Student: The target is a bacterial flavin reductase (NADH)/cob(II)yrinic acid a,c-diamide reductase: MIQPATDQLTDDFRSAMRQLAATVNIITAGEGDQRRGLTATAVCSMSLTPPSMLVCVNRFGEAHKAITSAGSFCVNILADRQREVAMRFAGQIGHMGEDKFAPYRWTSLATGAPALDDAMANLDCEIATVSETDSHSIFIGNVKAIRFGPETSPLLHYNRNFFTLANQNAL

The starting design is an 85-residue minibinder: GEELVLAFMEDFFERFGYILEDGNFQKFYFEFKEQAKKFLEELGLKPKDPKFKELMREMFKRYNEYMKENYPDYDLFEMAAIFNF

Predicted complex (target, then binder):
Amino acid sequence: MIQPATDQLTDDFRSAMRQLAATVNIITAGEGDQRRGLTATAVCSMSLTPPSMLVCVNRFGEAHKAITSAGSFCVNILADRQREVAMRFAGQIGHMGEDKFAPYRWTSLATGAPALDDAMANLDCEIATVSETDSHSIFIGNVKAIRFGPETSPLLHYNRNFFTLANQNAL
Amino acid sequence: GEELVLAFMEDFFERFGYILEDGNFQKFYFEFKEQAKKFLEELGLKPKDPKFKELMREMFKRYNEYMKENYPDYDLFEMAAIFNF
């Protein structure tokens, strides 16, 4: 059976996105047993004036509700040794809701959003603007607090694999 | 344990496998999560029970194995983290 042209475009899109090397982050929101989080690569800086972050989040996931209800979110830039955290918050281990948080230590900075201890950095944001599509929301958050973790290398994802820069020379 | 997980998995794929034929991988994932939760709750288990957590992990382990074997382009990590599912 010949598939529609949109199937080929979708296949090419998946292949292209595999070439887009990215840092791996955890986006967290909410407090206590209402805290939720997700693993994400759709994260970038928005502006320096004011310092702000942009994140893209599925509207139908648990984290979206937590971010919206809290009015805030934390971007946790993962260190190379935190691959297990990335897998857990992506749902591969089957943990759900607040249970994802249990093995790790979390601090609150300014907004109450959970900040992962020993991440390379935590950027704790208050929501400023929300733009929506049918499937996703783009949250723009003004950074209210930043914490830096131990000096280490980032957790990277490229072409379906995890990498780090521990022994890479700068170009 | 294992007997319950296998029974759930067989029933789920029989009832909801058509979603994969439609290419709706996100819907299939959320339906699996919803149905797994309902199945365990109907057995009297609550989300905080250690047994609930154990069975949920086993269900997702088998889900991931199935998807990896049969739909390798749609593994759970890529779907969640790369494609924002």

Where do they meet?

Tutor: Binder helix 4 and the loop before it face the target's basic R14, R18 and R160 and a largely nonpolar patch including M17, M87, A90 and F162. Helix 3 lies along the target's loop from Q92 to M96. All structures and binding outcomes here are predictions from modeled complexes, not measurements.

Student: What does A80L/A81L/N84L do to the binder?

Tutor: Predicted affinity decreases. In helix 4, position 80 mostly loses touch with the target's A90, and position 81 gives up its backbone hydrogen bonds to T41. Just past the helix, L84 no longer bonds to the target's N58 and H136. The leucines may be too bulky to let the backbone approach.

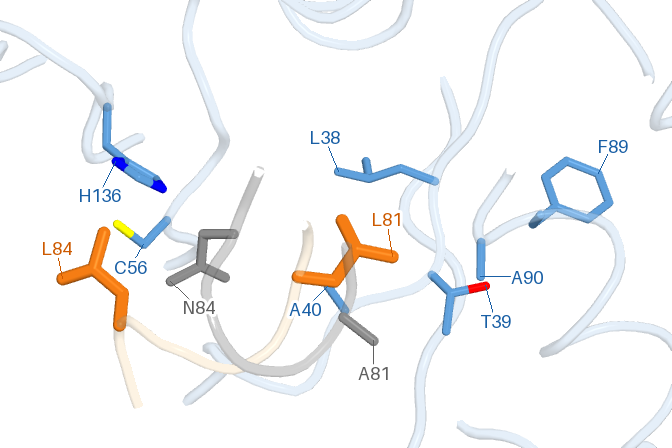
A81L and N84L near the target's T39, A40 and H136, with old side chains gray, new ones orange and target residues blue. Only one of the repeated predictions is pictured each time, with dashes for its possible hydrogen bonds; the description keeps to bonds found in a majority of the models.

Student: And Y74N/I82V?

Tutor: It is predicted to be tolerated, with little change, so the starting design remains the current lead. In the loop, N74 keeps the tyrosine's hydrogen bond to the target's R14, suggesting the ring is dispensable here. V82 in helix 4 exchanges the target's T41 and H157 for M17.

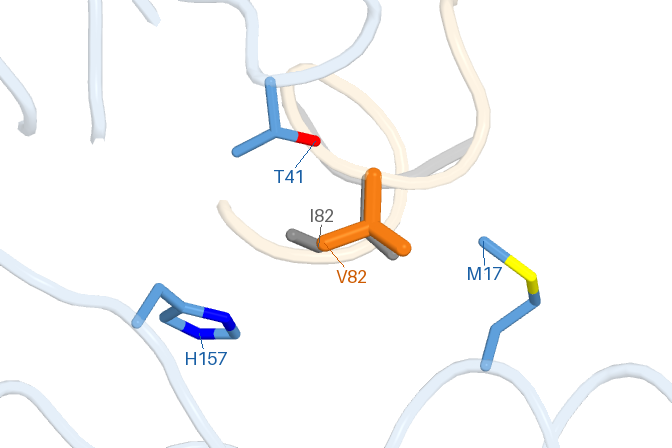
I82V among the target's M17, T41 and H157.

Student: How does N64I/I82R fare?

Tutor: Predicted binding is stronger, and this variant becomes the current lead. R82 keeps the isoleucine's contacts with the target's T41 and H157, and adds hydrogen bonds to H157 and the backbone of M17 and L20. Arginine's reach and hydrogen-bond donors plausibly suit those backbone carbonyls. In helix 3, I64 rests against the target's Q92, where asparagine bonded to the backbone. Either replacement could contribute.

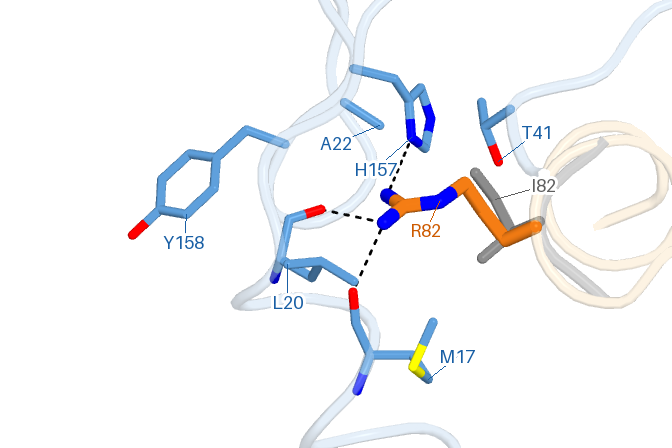
I82R with the target's M17, L20, T41 and H157.

Student: What about I64L/F77Q?

Tutor: That is expected to hurt. F77 in helix 4 nestles among the target's T39, A86, M87, A90, Q92, H157 and F162, whereas glutamine retains only M87. A polar side chain probably fills this pocket poorly. L64 also slips off the target's Q92.

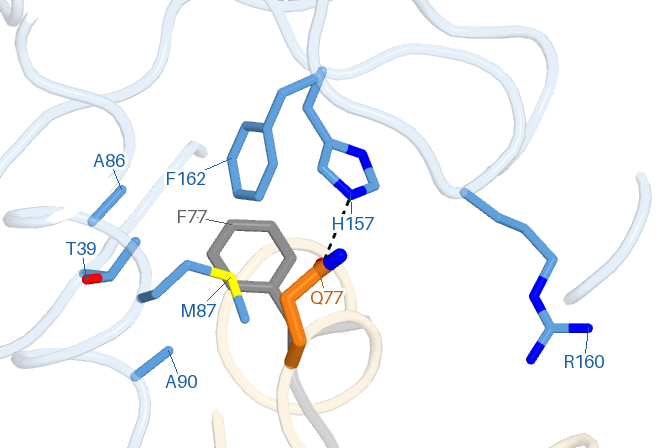
F77Q near the target's M87, A90, H157 and F162.

Student: What comes of Q26E/M56F/R82F?

Tutor: It is inferior by the score. F82 touches the target's M17 and H157 but cannot make arginine's hydrogen bonds, a likely cost. E26 in helix 2 gains a bond to the target's N58, and F56 in helix 3 contacts M96 as methionine did.

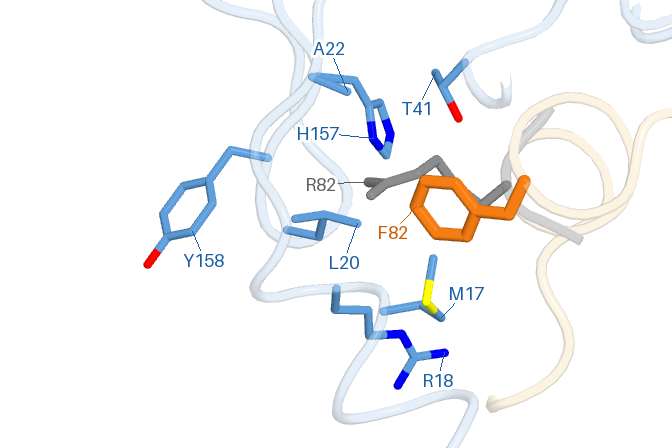
R82F beside the target's M17, L20 and H157.

Student: And P47E/F83H/F85W?

Tutor: Predicted affinity increases, making this the current lead. The replaced residues' contacts don't explain why. H83 in helix 4 meets the target's F13, R14 and M17 just as phenylalanine did, terminal position 85 still only grazes N58, and loop position 47 has no lasting partner. Elsewhere, the binder's E78 regains a salt bridge to the target's R160, which may contribute.

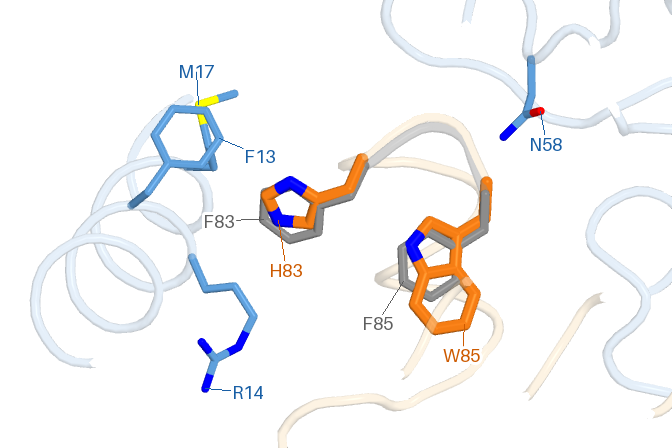
F83H and F85W with the target's F13, R14, M17 and N58.

Student: How about R82M/H83I?

Tutor: Predicted binding is much weaker. Both new side chains contact only the target's M17. The hydrogen bonds from position 82 disappear, as do the ring's contacts from position 83 to the target's F13 and R14. Hydrophobicity alone seems insufficient at this end of helix 4.

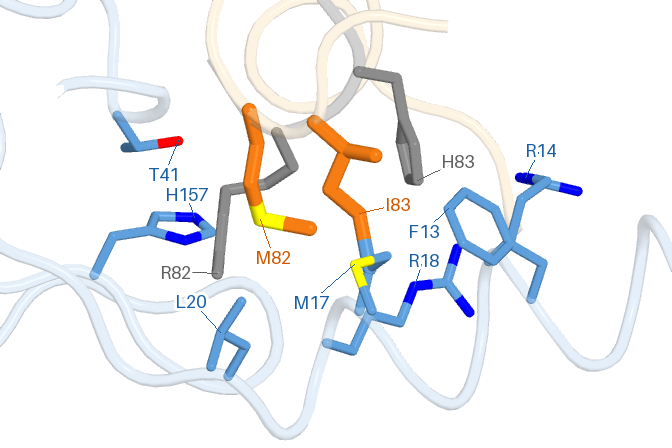
R82M and H83I near the target's F13, R14, M17 and H157.

Student: What does K48Q/F77M/E78P do?

Tutor: It is predicted to be severely damaging. The complex cannot be modeled reliably, so the new contacts are unknown. The variant removes the F77 ring and the charges that pair loop residue K48 with the target's D33, and E78 with its R18 and R160. Proline may also distort helix 4.

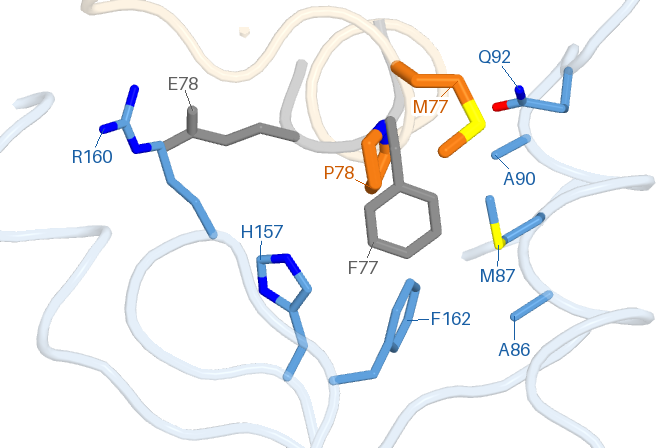
F77M and E78P with the target's M87, R160 and F162.

Student: And Q26R/K53E/P72E?

Tutor: Predicted affinity decreases. Reversing the charge at position 53 in helix 3 breaks a salt bridge to the target's D99, and E53 bonds to H95 instead. Loop position 72 loses its backbone bond to the target's R160. New hydrogen bonds, including one from R26 to the target's N58, apparently don't compensate.

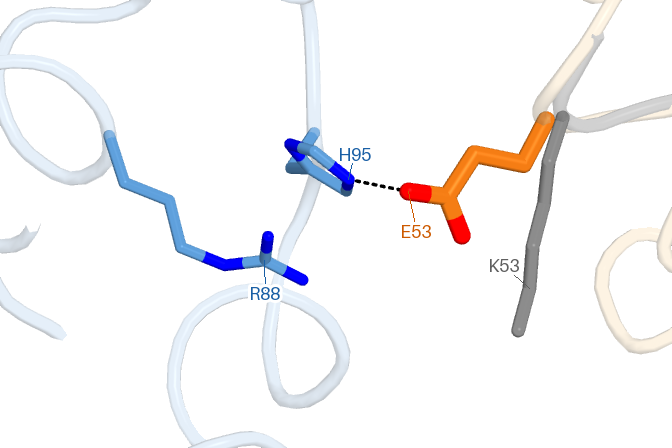
K53E near the target's R88 and H95, with the old binder laid onto the new pose.

Student: How does I64R/L76K/H83K compare?

Tutor: It is far inferior by the score. K83 leaves the target's F13, R14 and M17, making only a backbone bond to H136. R64 bonds to the backbone of the target's Q92, and position 76 in helix 4 shifts from G91 to M87 and Q92. The binder's D73 and Y74 lose bonds to the target's R14, perhaps because added positive charge suits this basic region badly.

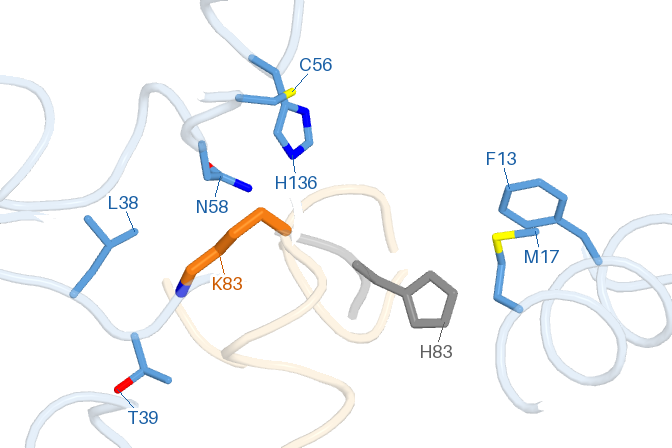
H83K with the target's F13, M17 and H136.

Student: What about F30L/K48S/A81R?

Tutor: That is expected to hurt badly, and no trustworthy arrangement of the complex emerges. In the current lead, F30 in helix 2 covers the target's F60 and G61, K48 pairs with its D33, and the A81 backbone bonds to its T41. Arginine may not fit so close to that strand, though any of the replacements could be responsible.

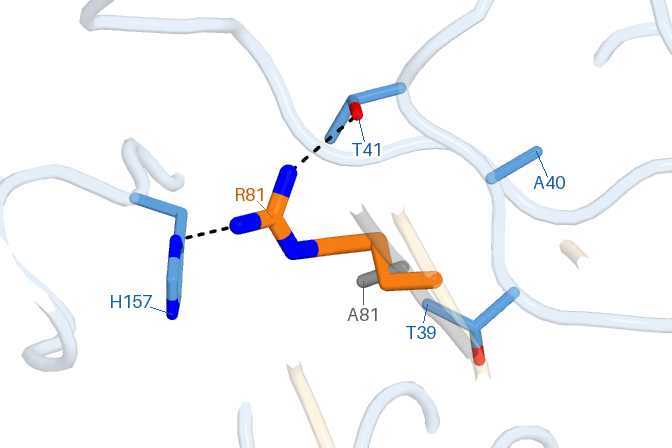
A81R beside the target's T39, A40, T41 and H157.

Student: And K48L/M56F/Y74D?

Tutor: Predicted affinity decreases sharply. L48 loses the salt bridge to the target's D33, while F56 stays on M96. D74 forms a salt bridge to the target's R14, but the binder's D73 loses its own, so the new pair may merely displace an existing one.

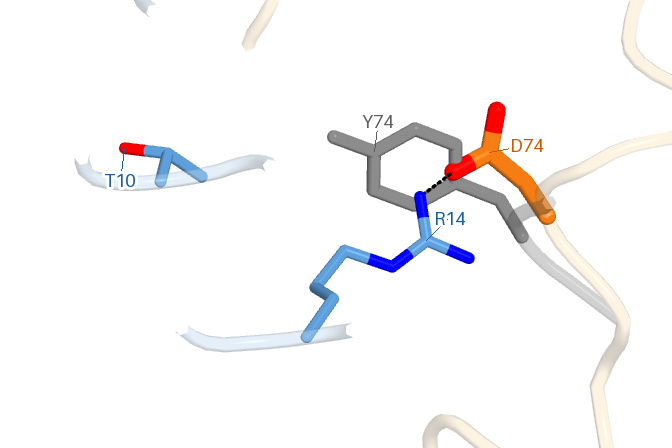
Y74D near the target's T10 and R14.

Student: What happens with L76F/E78H/A80V?

Tutor: Predicted binding is far weaker. H78 touches the target's M17, abandoning glutamate's salt bridges to R18 and R160, and the binder's D73 loses its bridges to R14 and R18. F76 spreads from the target's G91 onto A90 and Q92, while V80 hardly reaches A90. The extra nonpolar contact seems a poor exchange for the charge pairs.

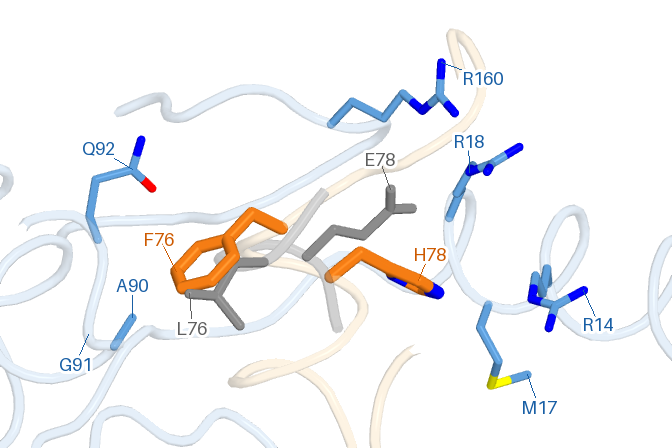
E78H and L76F with the target's M17, R18, G91 and R160.

Student: How about E21T/M56Y/F60M?

Tutor: It is predicted to be advantageous and becomes the current lead. In helix 3, Y56 and M60 keep their predecessors' partners, the target's M96 and G94. T21 in helix 1 brushes the target's P4, where glutamate had no stable contact. The binder's F52 now reaches the target's M96, and the W85 backbone bonds to its N58. A closer fit is plausible, but no single replacement can be credited.

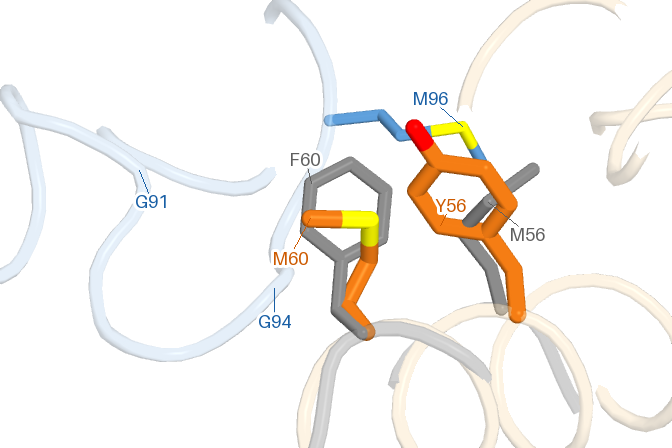
F60M and M56Y beside the target's G91, G94 and M96.

Student: And K38E/Y71P/H83F?

Tutor: This is predicted to be highly damaging. F83 keeps histidine's partners, and position 38 in helix 2 makes no lasting contact either way. Position 71 moves from the target's P4 to M1, while the binder's P72, D73 and Y74 lose bonds to the target's R160, R18 and R14, respectively. A second proline may reshape that loop.

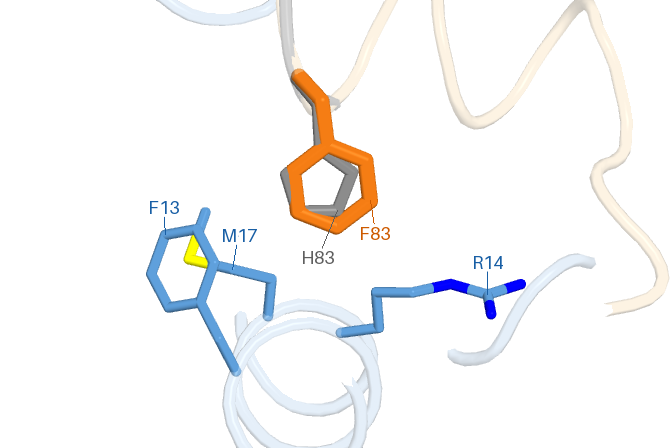
H83F with the target's F13, R14 and M17.

Student: What does T21V/Y56R/M79I do?

Tutor: Predicted affinity decreases greatly, although V21 gains contact with the target's I2 and a backbone bond to A5. R56 still meets the target's M96, but the binder's F52 no longer does. In helix 4, I79 scarcely reaches the target's R14, against which methionine lay, and the binder's Y74 loses its bond there. Methionine's length and flexibility may matter.

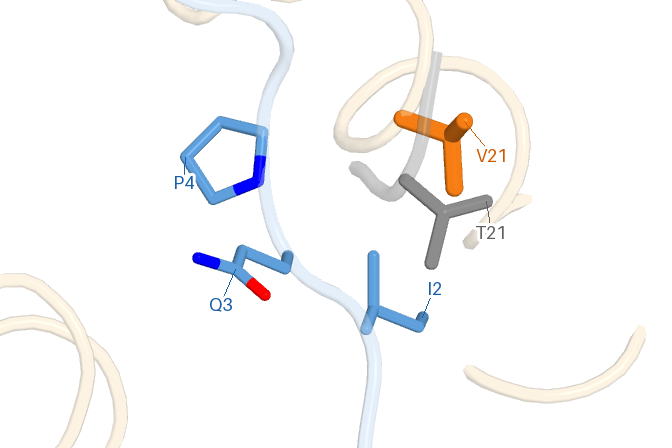
T21V near the target's I2, Q3 and P4.

Student: And Y71F/M79E?

Tutor: It is expected to hurt considerably. F71 keeps tyrosine's contact with the target's P4. E79 forms a salt bridge to the target's R14, but the binder's D73 loses its bridge to that arginine and Y74 lets go entirely. As with Y74D, the added acid may compete for an arginine that already has partners.

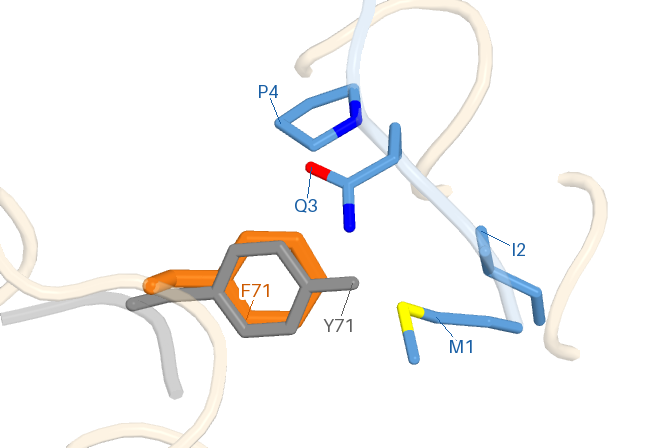
Y71F beside the target's M1, I2, Q3 and P4.

Student: Which design comes out best overall?

Tutor: The one combining N64I/I82R, P47E/F83H/F85W and E21T/M56Y/F60M. Its predicted binding is much stronger than the starting design's, and its interface is modeled with confidence.

Its sequence is: GEELVLAFMEDFFERFGYILTDGNFQKFYFEFKEQAKKFLEELGLKEKDPKFKELYREMMKRYIEYMKENYPDYDLFEMAARHNW

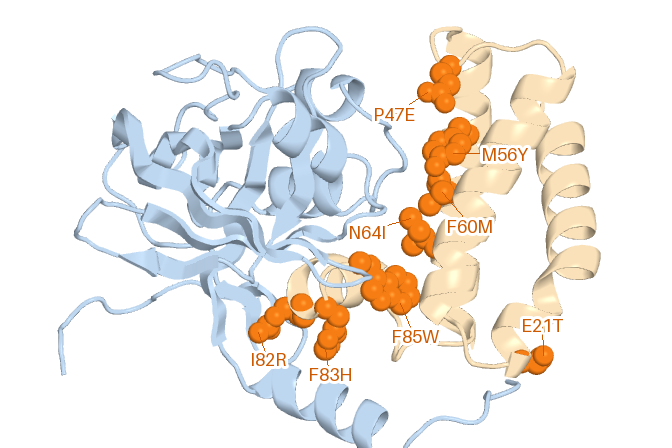
The final complex, with the target pale blue, the binder pale orange and side chains that differ from the start as orange spheres.

Student: So what does this target want from a binder?

Tutor: Every variant changes several residues, so individual preferences are inferences. The predictions favor an interface centered on helix 4 and its preceding loop. That means an aromatic F77 in the pocket by the target's M87 and F162, arginine at 82 bonding to its M17 and L20 backbone, and a ring such as H83 against its F13, R14 and M17. Small alanines suit 80 and 81, close to the target's A90 and T41.

They also favor acidic D73 and E78 facing the target's arginines, with a neutral hydrogen-bonding residue at 74 and methionine at 79 beside R14. Farther out, K48 and K53 pair with the target's D33 and D99, while Y56, M60 and I64 line its loop from Q92 to M96.

They argue against bulk at 80 and 81, new prolines at 71 or 78, removing established salt bridges, and crowding the target's R14 with extra acids.